# Point mutations in a minibinder against a *Hexamita inflata* SANT/Myb domain

Target, a SANT/Myb domain from *Hexamita inflata*: MDVFNKQLQSVYLLTQIEELQKQILDLKTQRSSKTQQPALESKTKRSRWTSQEDQKLLQLVKKHGVRSYAFLAEQMQDKLPDQVYFKIRYLKQLYQNSKEDSRVCNQYKDWFSFLSQCM

Starting minibinder, 78 residues: SAMEIRRLDARIRTLTGQIRAIQTTIDILKMKLADPKISKKMRRFLMRALSNSLDIWISLQQQNIDAQRQLIQVAKNN

Predicted starting complex, target first:
């Protein structure tokens, strides 16, 4: 769990740095060119995760590891990288805080089994 | 100010170099941990070293993020 938690945080920090680097590049180039902002596109769907989506994410994490939230979101097809990150972070926090709650354990038993092996 | 932008750029370059160095250490530790022949005692030692190296990497990246956010703010004010 210790290394796993730090790897999750590392991917989150890399995502933030990629966004900041894009902003810095845009600021450096705006003095030499006019860039039209593309229309805002909401790719956000319902934030609720179904049981099928939870299981699909678990199988992807087991098979590929957490190497990139953009990669995992691409494999999910209907999730944004931020949604994948927050889901995994939520499950980790829930495991740590509610692993003795029988309702939560039953709902997420396969995820909690996986997370217990990473610790 | 232009002086502040130069100072932040220099800090980001220094942090990037430090991050590159610790990334090399992390890569080496992962390579050693991939060897199935290492003893359980050695694996535990290497996992601790990896955990410590990730702490350093995370701290450096948090400083890098803070410096880049400051650079964006200063650039927007100019």
């Amino acid at each position: 769990m210790d290394v796993f938690n730090k790897q999750l945080q590392s991917v989150y920090l890399l995502t933030q740095i990629e966004e900041l680097q894009k902003q810095i590049l845009d600021l450096k180039t705006q003095r030499s060119s006019k860039t039209q902002q593309p229309a805002l596109e909401s790719k956000t769907k319902r934030s609720r995760w179904t049981s099928q989506e939870d299981q699909k994410l678990l199988q992807l994490v087991k098979k590929h590891g957490v190497r990139s939230y953009a990669f995992l979101a691409e494999q999910m097809q209907d999730k944004l990288p931020d949604q994948v990150y927050f889901k995994i972070r939520y499950l980790k926090q829930l495991y740590q805080n509610s692993k003795e709650d029988s309702r939560v354990c039953n709902q997420y038993k396969d995820w909690f089994s996986f997370l217990s092996q990473c610790m | 100010s232009a002086m502040e932008i130069r100072r932040l750029d220099a800090r980001i370059r220094t942090l990037t170099g430090q991050i590159r160095a610790i990334q090399t250490t992390i890569d080496i530790l992962k390579m050693k941990l991939a060897d199935p022949k290492i003893s359980k005692k050695m694996r535990r030692f290497l996992m601790r070293a990896l955990s410590n190296s990730l702490d350093i990497w995370i701290s450096l990246q948090q400083q890098n993020i803070d410096a880049q956010r400051q650079l964006i703010q200063v650039a927007k004010n100019n």

The site lay along a helical stretch of the target, against which the binder laid its helix 2. At one end, binder M47 and L50 met target V3, while binder S51, L54, D55 and I58 surrounded target K6. Further along, binder W57, Q61, Q62, I65, Q68, R69 and I72 covered a largely hydrophobic stripe formed by target L13, L14, I17, L20, I24 and L27.

All structures and changes in binding came from computation, not experiment. Each variant was compared with its parent, the best design at that point.

## 1. I65N

The I65N variant showed poorer predicted binding. In the parent, I65 on binder helix 2 rested against target L13, Q16, I17 and L20, in the middle of the stripe. The variant could not be placed reliably, so its contacts were unknown, but a polar amide was probably a poor substitute for isoleucine among these mostly aliphatic side chains. The parent was kept.

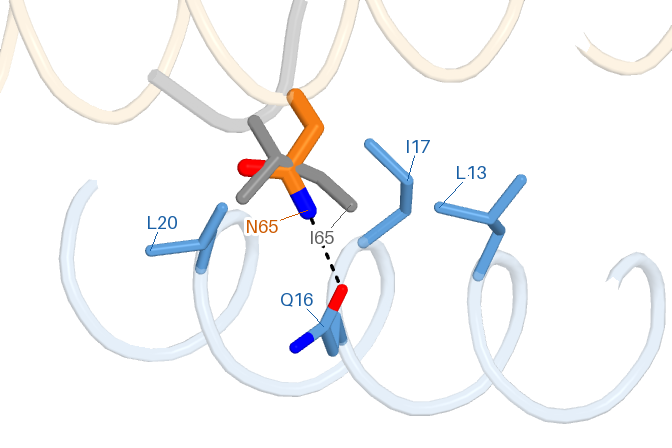
I65N beside target L13, Q16, I17 and L20, with the old side chain in gray, the new one in orange and target residues in blue. Here and below, any dashes link polar atoms that lie close in one sampled model; some don't hold up in repeat predictions, and the text doesn't count them.

## 2. I58P

If tested, I58P was expected to come out far behind the parent. Binder I58, within helix 2, had packed against target K6, Q9 and L13, and no dependable pose emerged for the variant. Proline lacks the backbone NH that a helix needs for hydrogen bonding, so it may have distorted the binding helix as well as removing hydrophobic surface. I58 was retained.

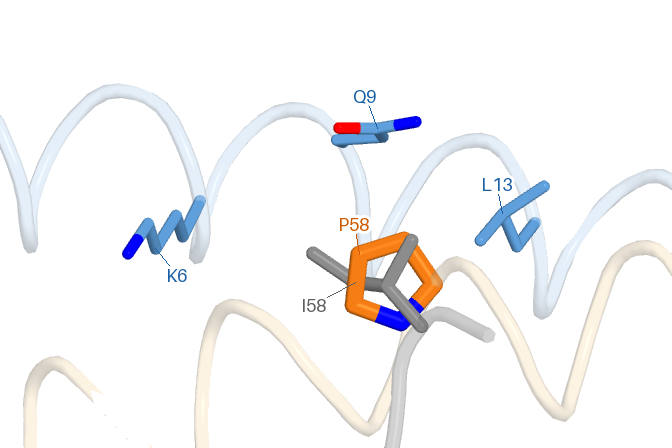
I58P, with the variant superposed on the parent's pose, near target K6, Q9 and L13.

## 3. Q62F

Under Q62F, computed affinity for the target held roughly steady. Both glutamine and phenylalanine at this helix 2 position touched target L13, while binder I65 lost its contact with target Q16. The ring reached no new partner, which may explain why the added hydrophobicity brought no benefit. The mutation was not adopted.

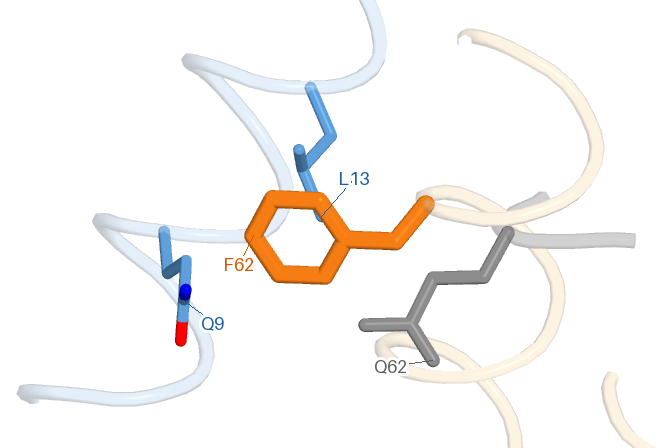
Q62F with target Q9 and L13.

## 4. L54V

With L54V, the binder was predicted to grip the target less well. L54, on binder helix 2, had lain against target K6, but the variant's pose was too uncertain to assign contacts. Valine is shorter than leucine and, being β-branched, less suited to a helix, and either property could have contributed. Leucine stayed in place.

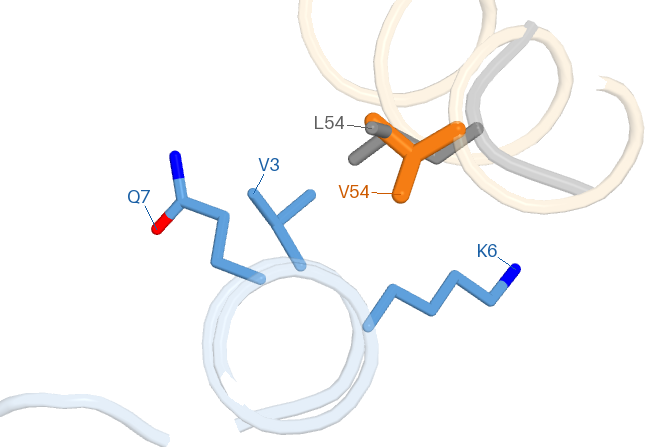
L54V, with the variant superposed on the parent's pose, near target V3, K6 and Q7.

## 5. I5E

With I5E, the binder was expected to bind the target more avidly. I5, on binder helix 1, had made no persistent contact with the target, whereas E5 formed a salt bridge with target R31, just beyond the hydrophobic stripe. The carboxylate appeared to extend the interface by giving this basic residue a partner. The variant became the parent.

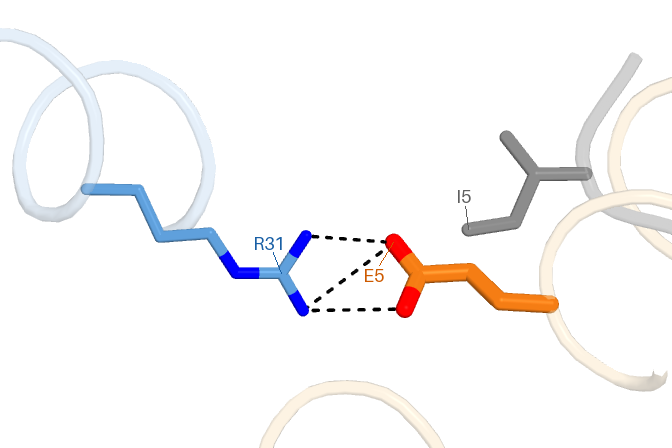
I5E with target R31.

## 6. I72N

In the case of I72N, modelled binding became far worse. Binder I72, late in helix 2, had nestled among target L20, Q23, I24 and L27. No trustworthy arrangement of the complex was obtained with asparagine. As at position 65, the likely cause was the loss of an aliphatic side chain from a patch that offered a polar group little compensation for leaving water. The I5E parent was kept.

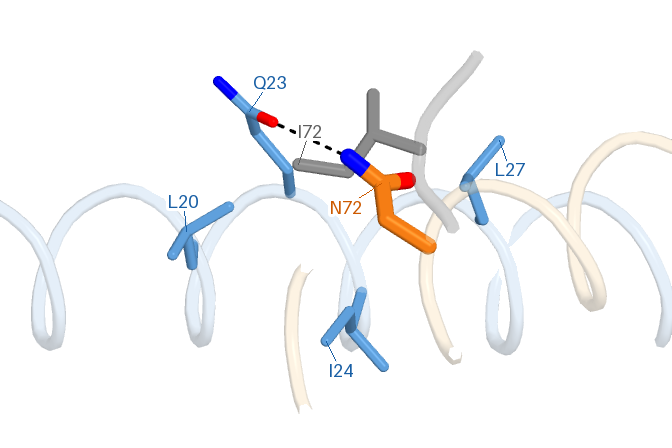
I72N with target L20, Q23, I24 and L27.

## 7. A75I

The A75I variant showed better predicted binding. Near the end of binder helix 2, A75 had only grazed target L27 and R31, whereas I75 packed against target L27 and K28. The larger side chain probably filled space that alanine had left open, reaching the leucine and the aliphatic part of the lysine. A75I was carried forward with I5E.

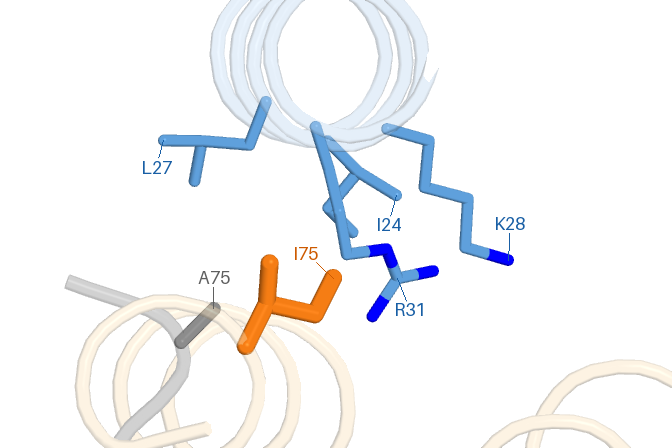
A75I with target I24, L27, K28 and R31.

## 8. D55E

If tested, D55E was expected to finish about level with the parent. On binder helix 2, aspartate and glutamate each packed against target K6 and formed a salt bridge with it. The flexible lysine presumably accommodated the extra methylene group. The parent was unchanged.

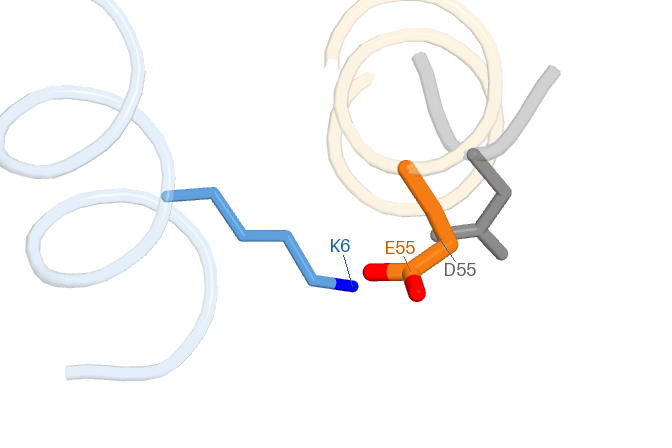
D55E with target K6.

## 9. L71V

Under L71V, predicted affinity remained much the same. Valine preserved the contact that leucine had made from binder helix 2 to target I24, suggesting that the shorter side chain sufficed here. Binder E5 also gained a salt bridge with target K28, without evident net benefit. The mutation was not carried forward.

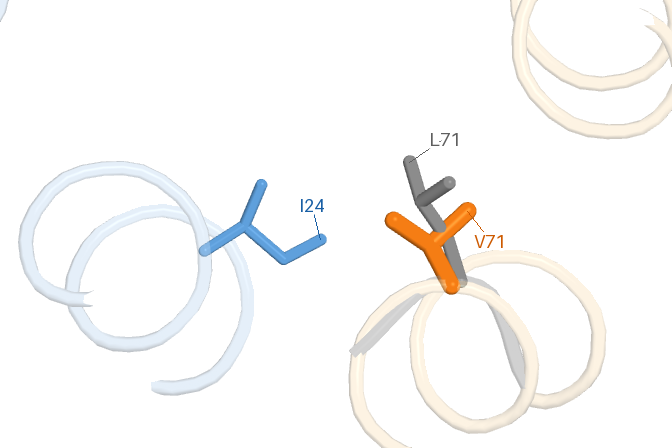
L71V, with the parent superposed on the variant's pose, near target I24.

## 10. Q68F

With Q68F, the modelled binder gripped the target about as well as before. Q68, on binder helix 2, had packed against target L20 and I24 and hydrogen-bonded to the backbone of target Q21. Phenylalanine gave up that bond and lay across target I17, L20, Q21 and I24, so broader packing may have offset the lost polar interaction. Q68 was retained.

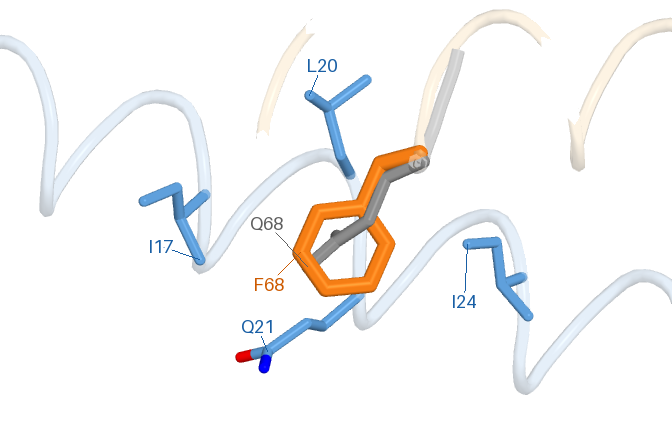
Q68F with target I17, L20, Q21 and I24.

## 11. Q61M

With Q61M, the binder was expected to bind much as before. In the parent, Q61 on helix 2 touched target L13. Methionine also reached target L14 and I17, and binder Q68 gained a contact with target I17. Although methionine suited this nonpolar surface chemically, the added contacts brought no predicted advantage, and the parent was kept.

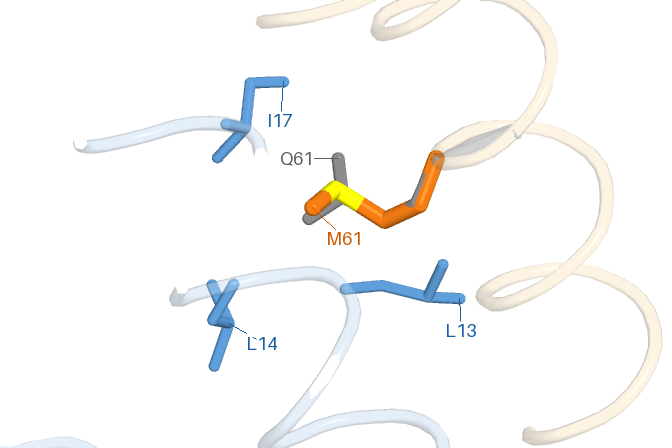
Q61M, with the parent superposed on the variant's pose, near target L13, L14 and I17.

## 12. Q61Y

As for Q61Y, computed binding became far worse. Tyrosine extended the glutamine's contact with target L13 to L14 and I17, just as methionine had, but binder W57, a helical turn away, lost its packing against target L13 and L14. The rigid ring may have crowded a region where flexible methionine could fit, although the contacts alone did not explain the size of the effect. The variant was discarded.

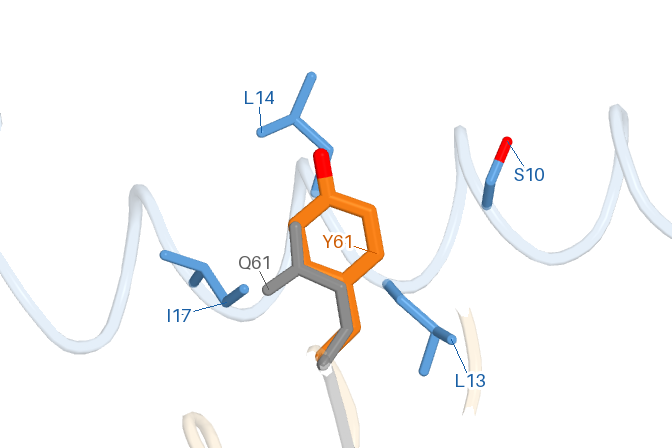
Q61Y, with the parent superposed on the variant's pose, near target S10, L13, L14 and I17.

## 13. D55Q

The D55Q variant showed essentially unchanged predicted binding. Glutamine still packed against target K6 but could not form the aspartate's salt bridge. Together with D55E, this suggested that charge at binder position 55 mattered little, as is common for ion pairs exposed to water. D55 was retained.

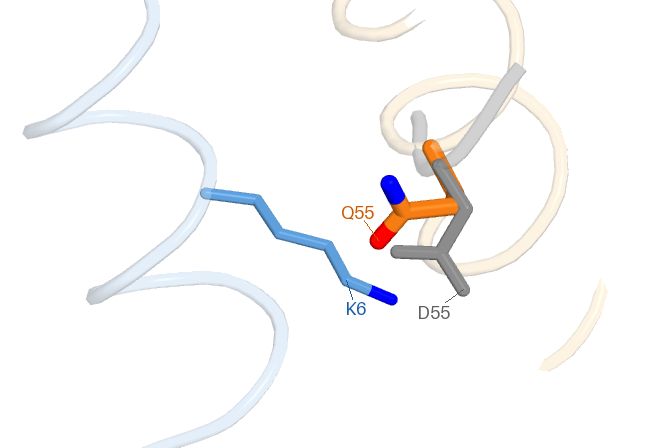
D55Q with target K6.

## 14. D27N

If tested, D27N was expected to come out roughly even with the parent. Neither aspartate nor asparagine at this position on binder helix 1 made a lasting contact with the target, so removing the charge probably left the interface undisturbed. The mutation was not adopted.

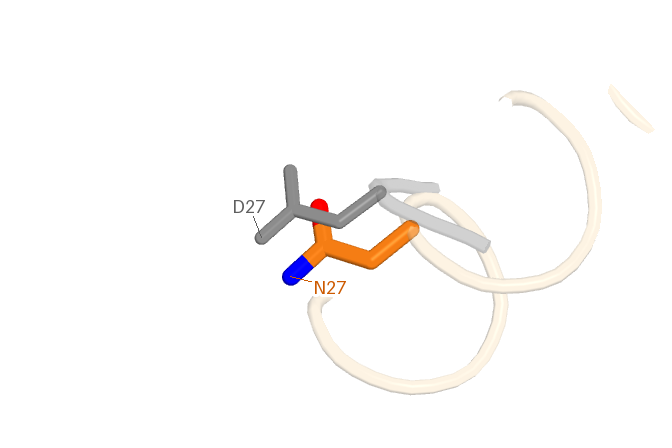
D27N on the binder, with no target residue near enough to be drawn.

## 15. W57K

Under W57K, predicted affinity for the target rose. W57, on binder helix 2, had packed against target S10, L13 and L14, whereas K57 hydrogen-bonded to target S10. Nearby, binder L54 gained packing against target Q7, binder I58 reached target S10, and binder Q61 formed a hydrogen bond to the backbone of that serine.

Replacing the bulky indole with a flexible side chain may have let the helices settle together more closely. The result also suggested that lost tryptophan packing alone had not accounted for the outcome of Q61Y. W57K joined I5E and A75I in the parent.

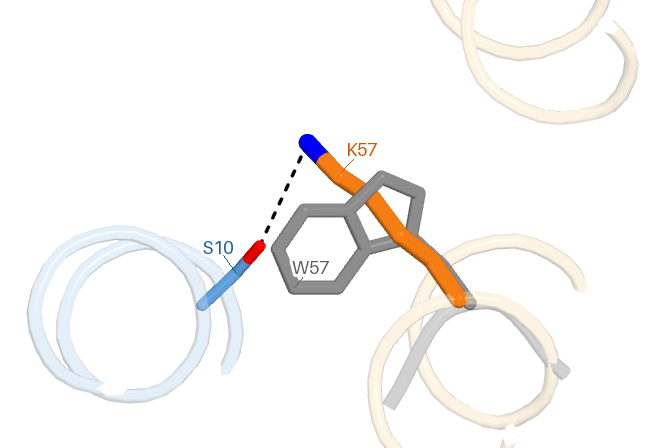
W57K, with the parent superposed on the variant's pose, near target S10.

## 16. D27N in the W57K background

With D27N, the new parent was predicted to grip the target about the same. Binder D27 now brushed R67 in a target loop, while asparagine made no sustained contact. Any attraction between the opposite charges was apparently too marginal to matter, and D27 was kept.

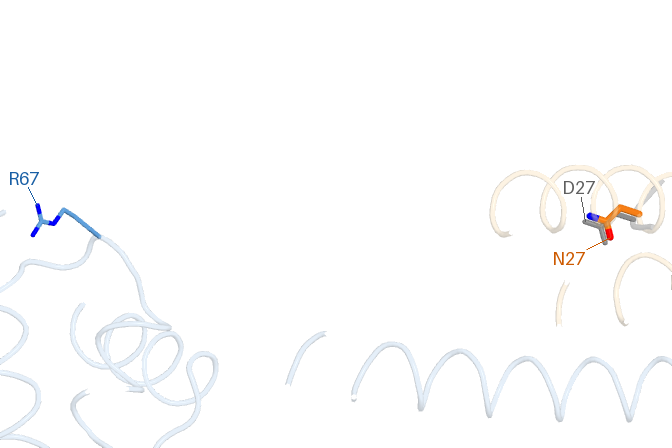
D27N with target R67.

## Final design and interface preferences

The best design combined I5E, W57K and A75I. It was predicted to bind far better than the starting design, and its interface was modelled with confidence.

Final sequence: SAMEERRLDARIRTLTGQIRAIQTTIDILKMKLADPKISKKMRRFLMRALSNSLDIKISLQQQNIDAQRQLIQVIKNN

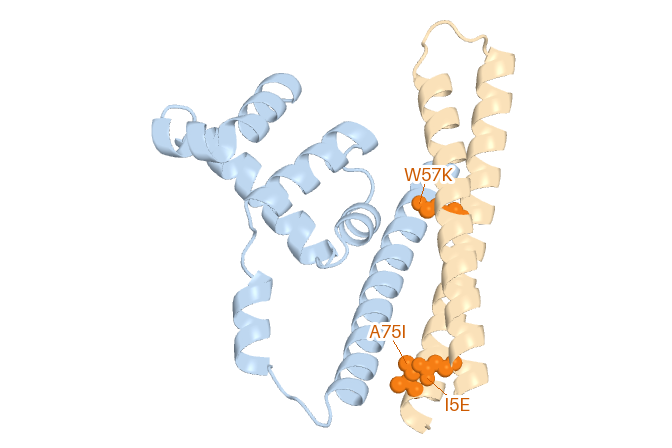
The whole final complex, with the target in pale blue, the binder in pale orange and the side chains changed by I5E, W57K and A75I as orange spheres.

The predictions favored a binder helix that matched the target's hydrophobic stripe with sizeable aliphatic side chains: I65 against target L13, I17 and L20, I72 against target I24 and L27, and I75 against target L27 and K28. Around target K6, they preferred leucine to valine at binder position 54 and isoleucine to proline at 58. Polar residues were favored opposite polar partners, with glutamate at binder position 5 facing target R31, and lysine rather than tryptophan at 57 facing target S10.

The substitutions tried at binder positions 27, 55, 62, 68 and 71 made little predicted difference, even when they added contacts. Position 61 accepted flexible glutamine or methionine, though it was varied only alongside W57. The predictions argued against asparagine at binder position 65 and valine at 54, and most strongly against asparagine at 72, tyrosine at 61 and proline within the binding helix at 58.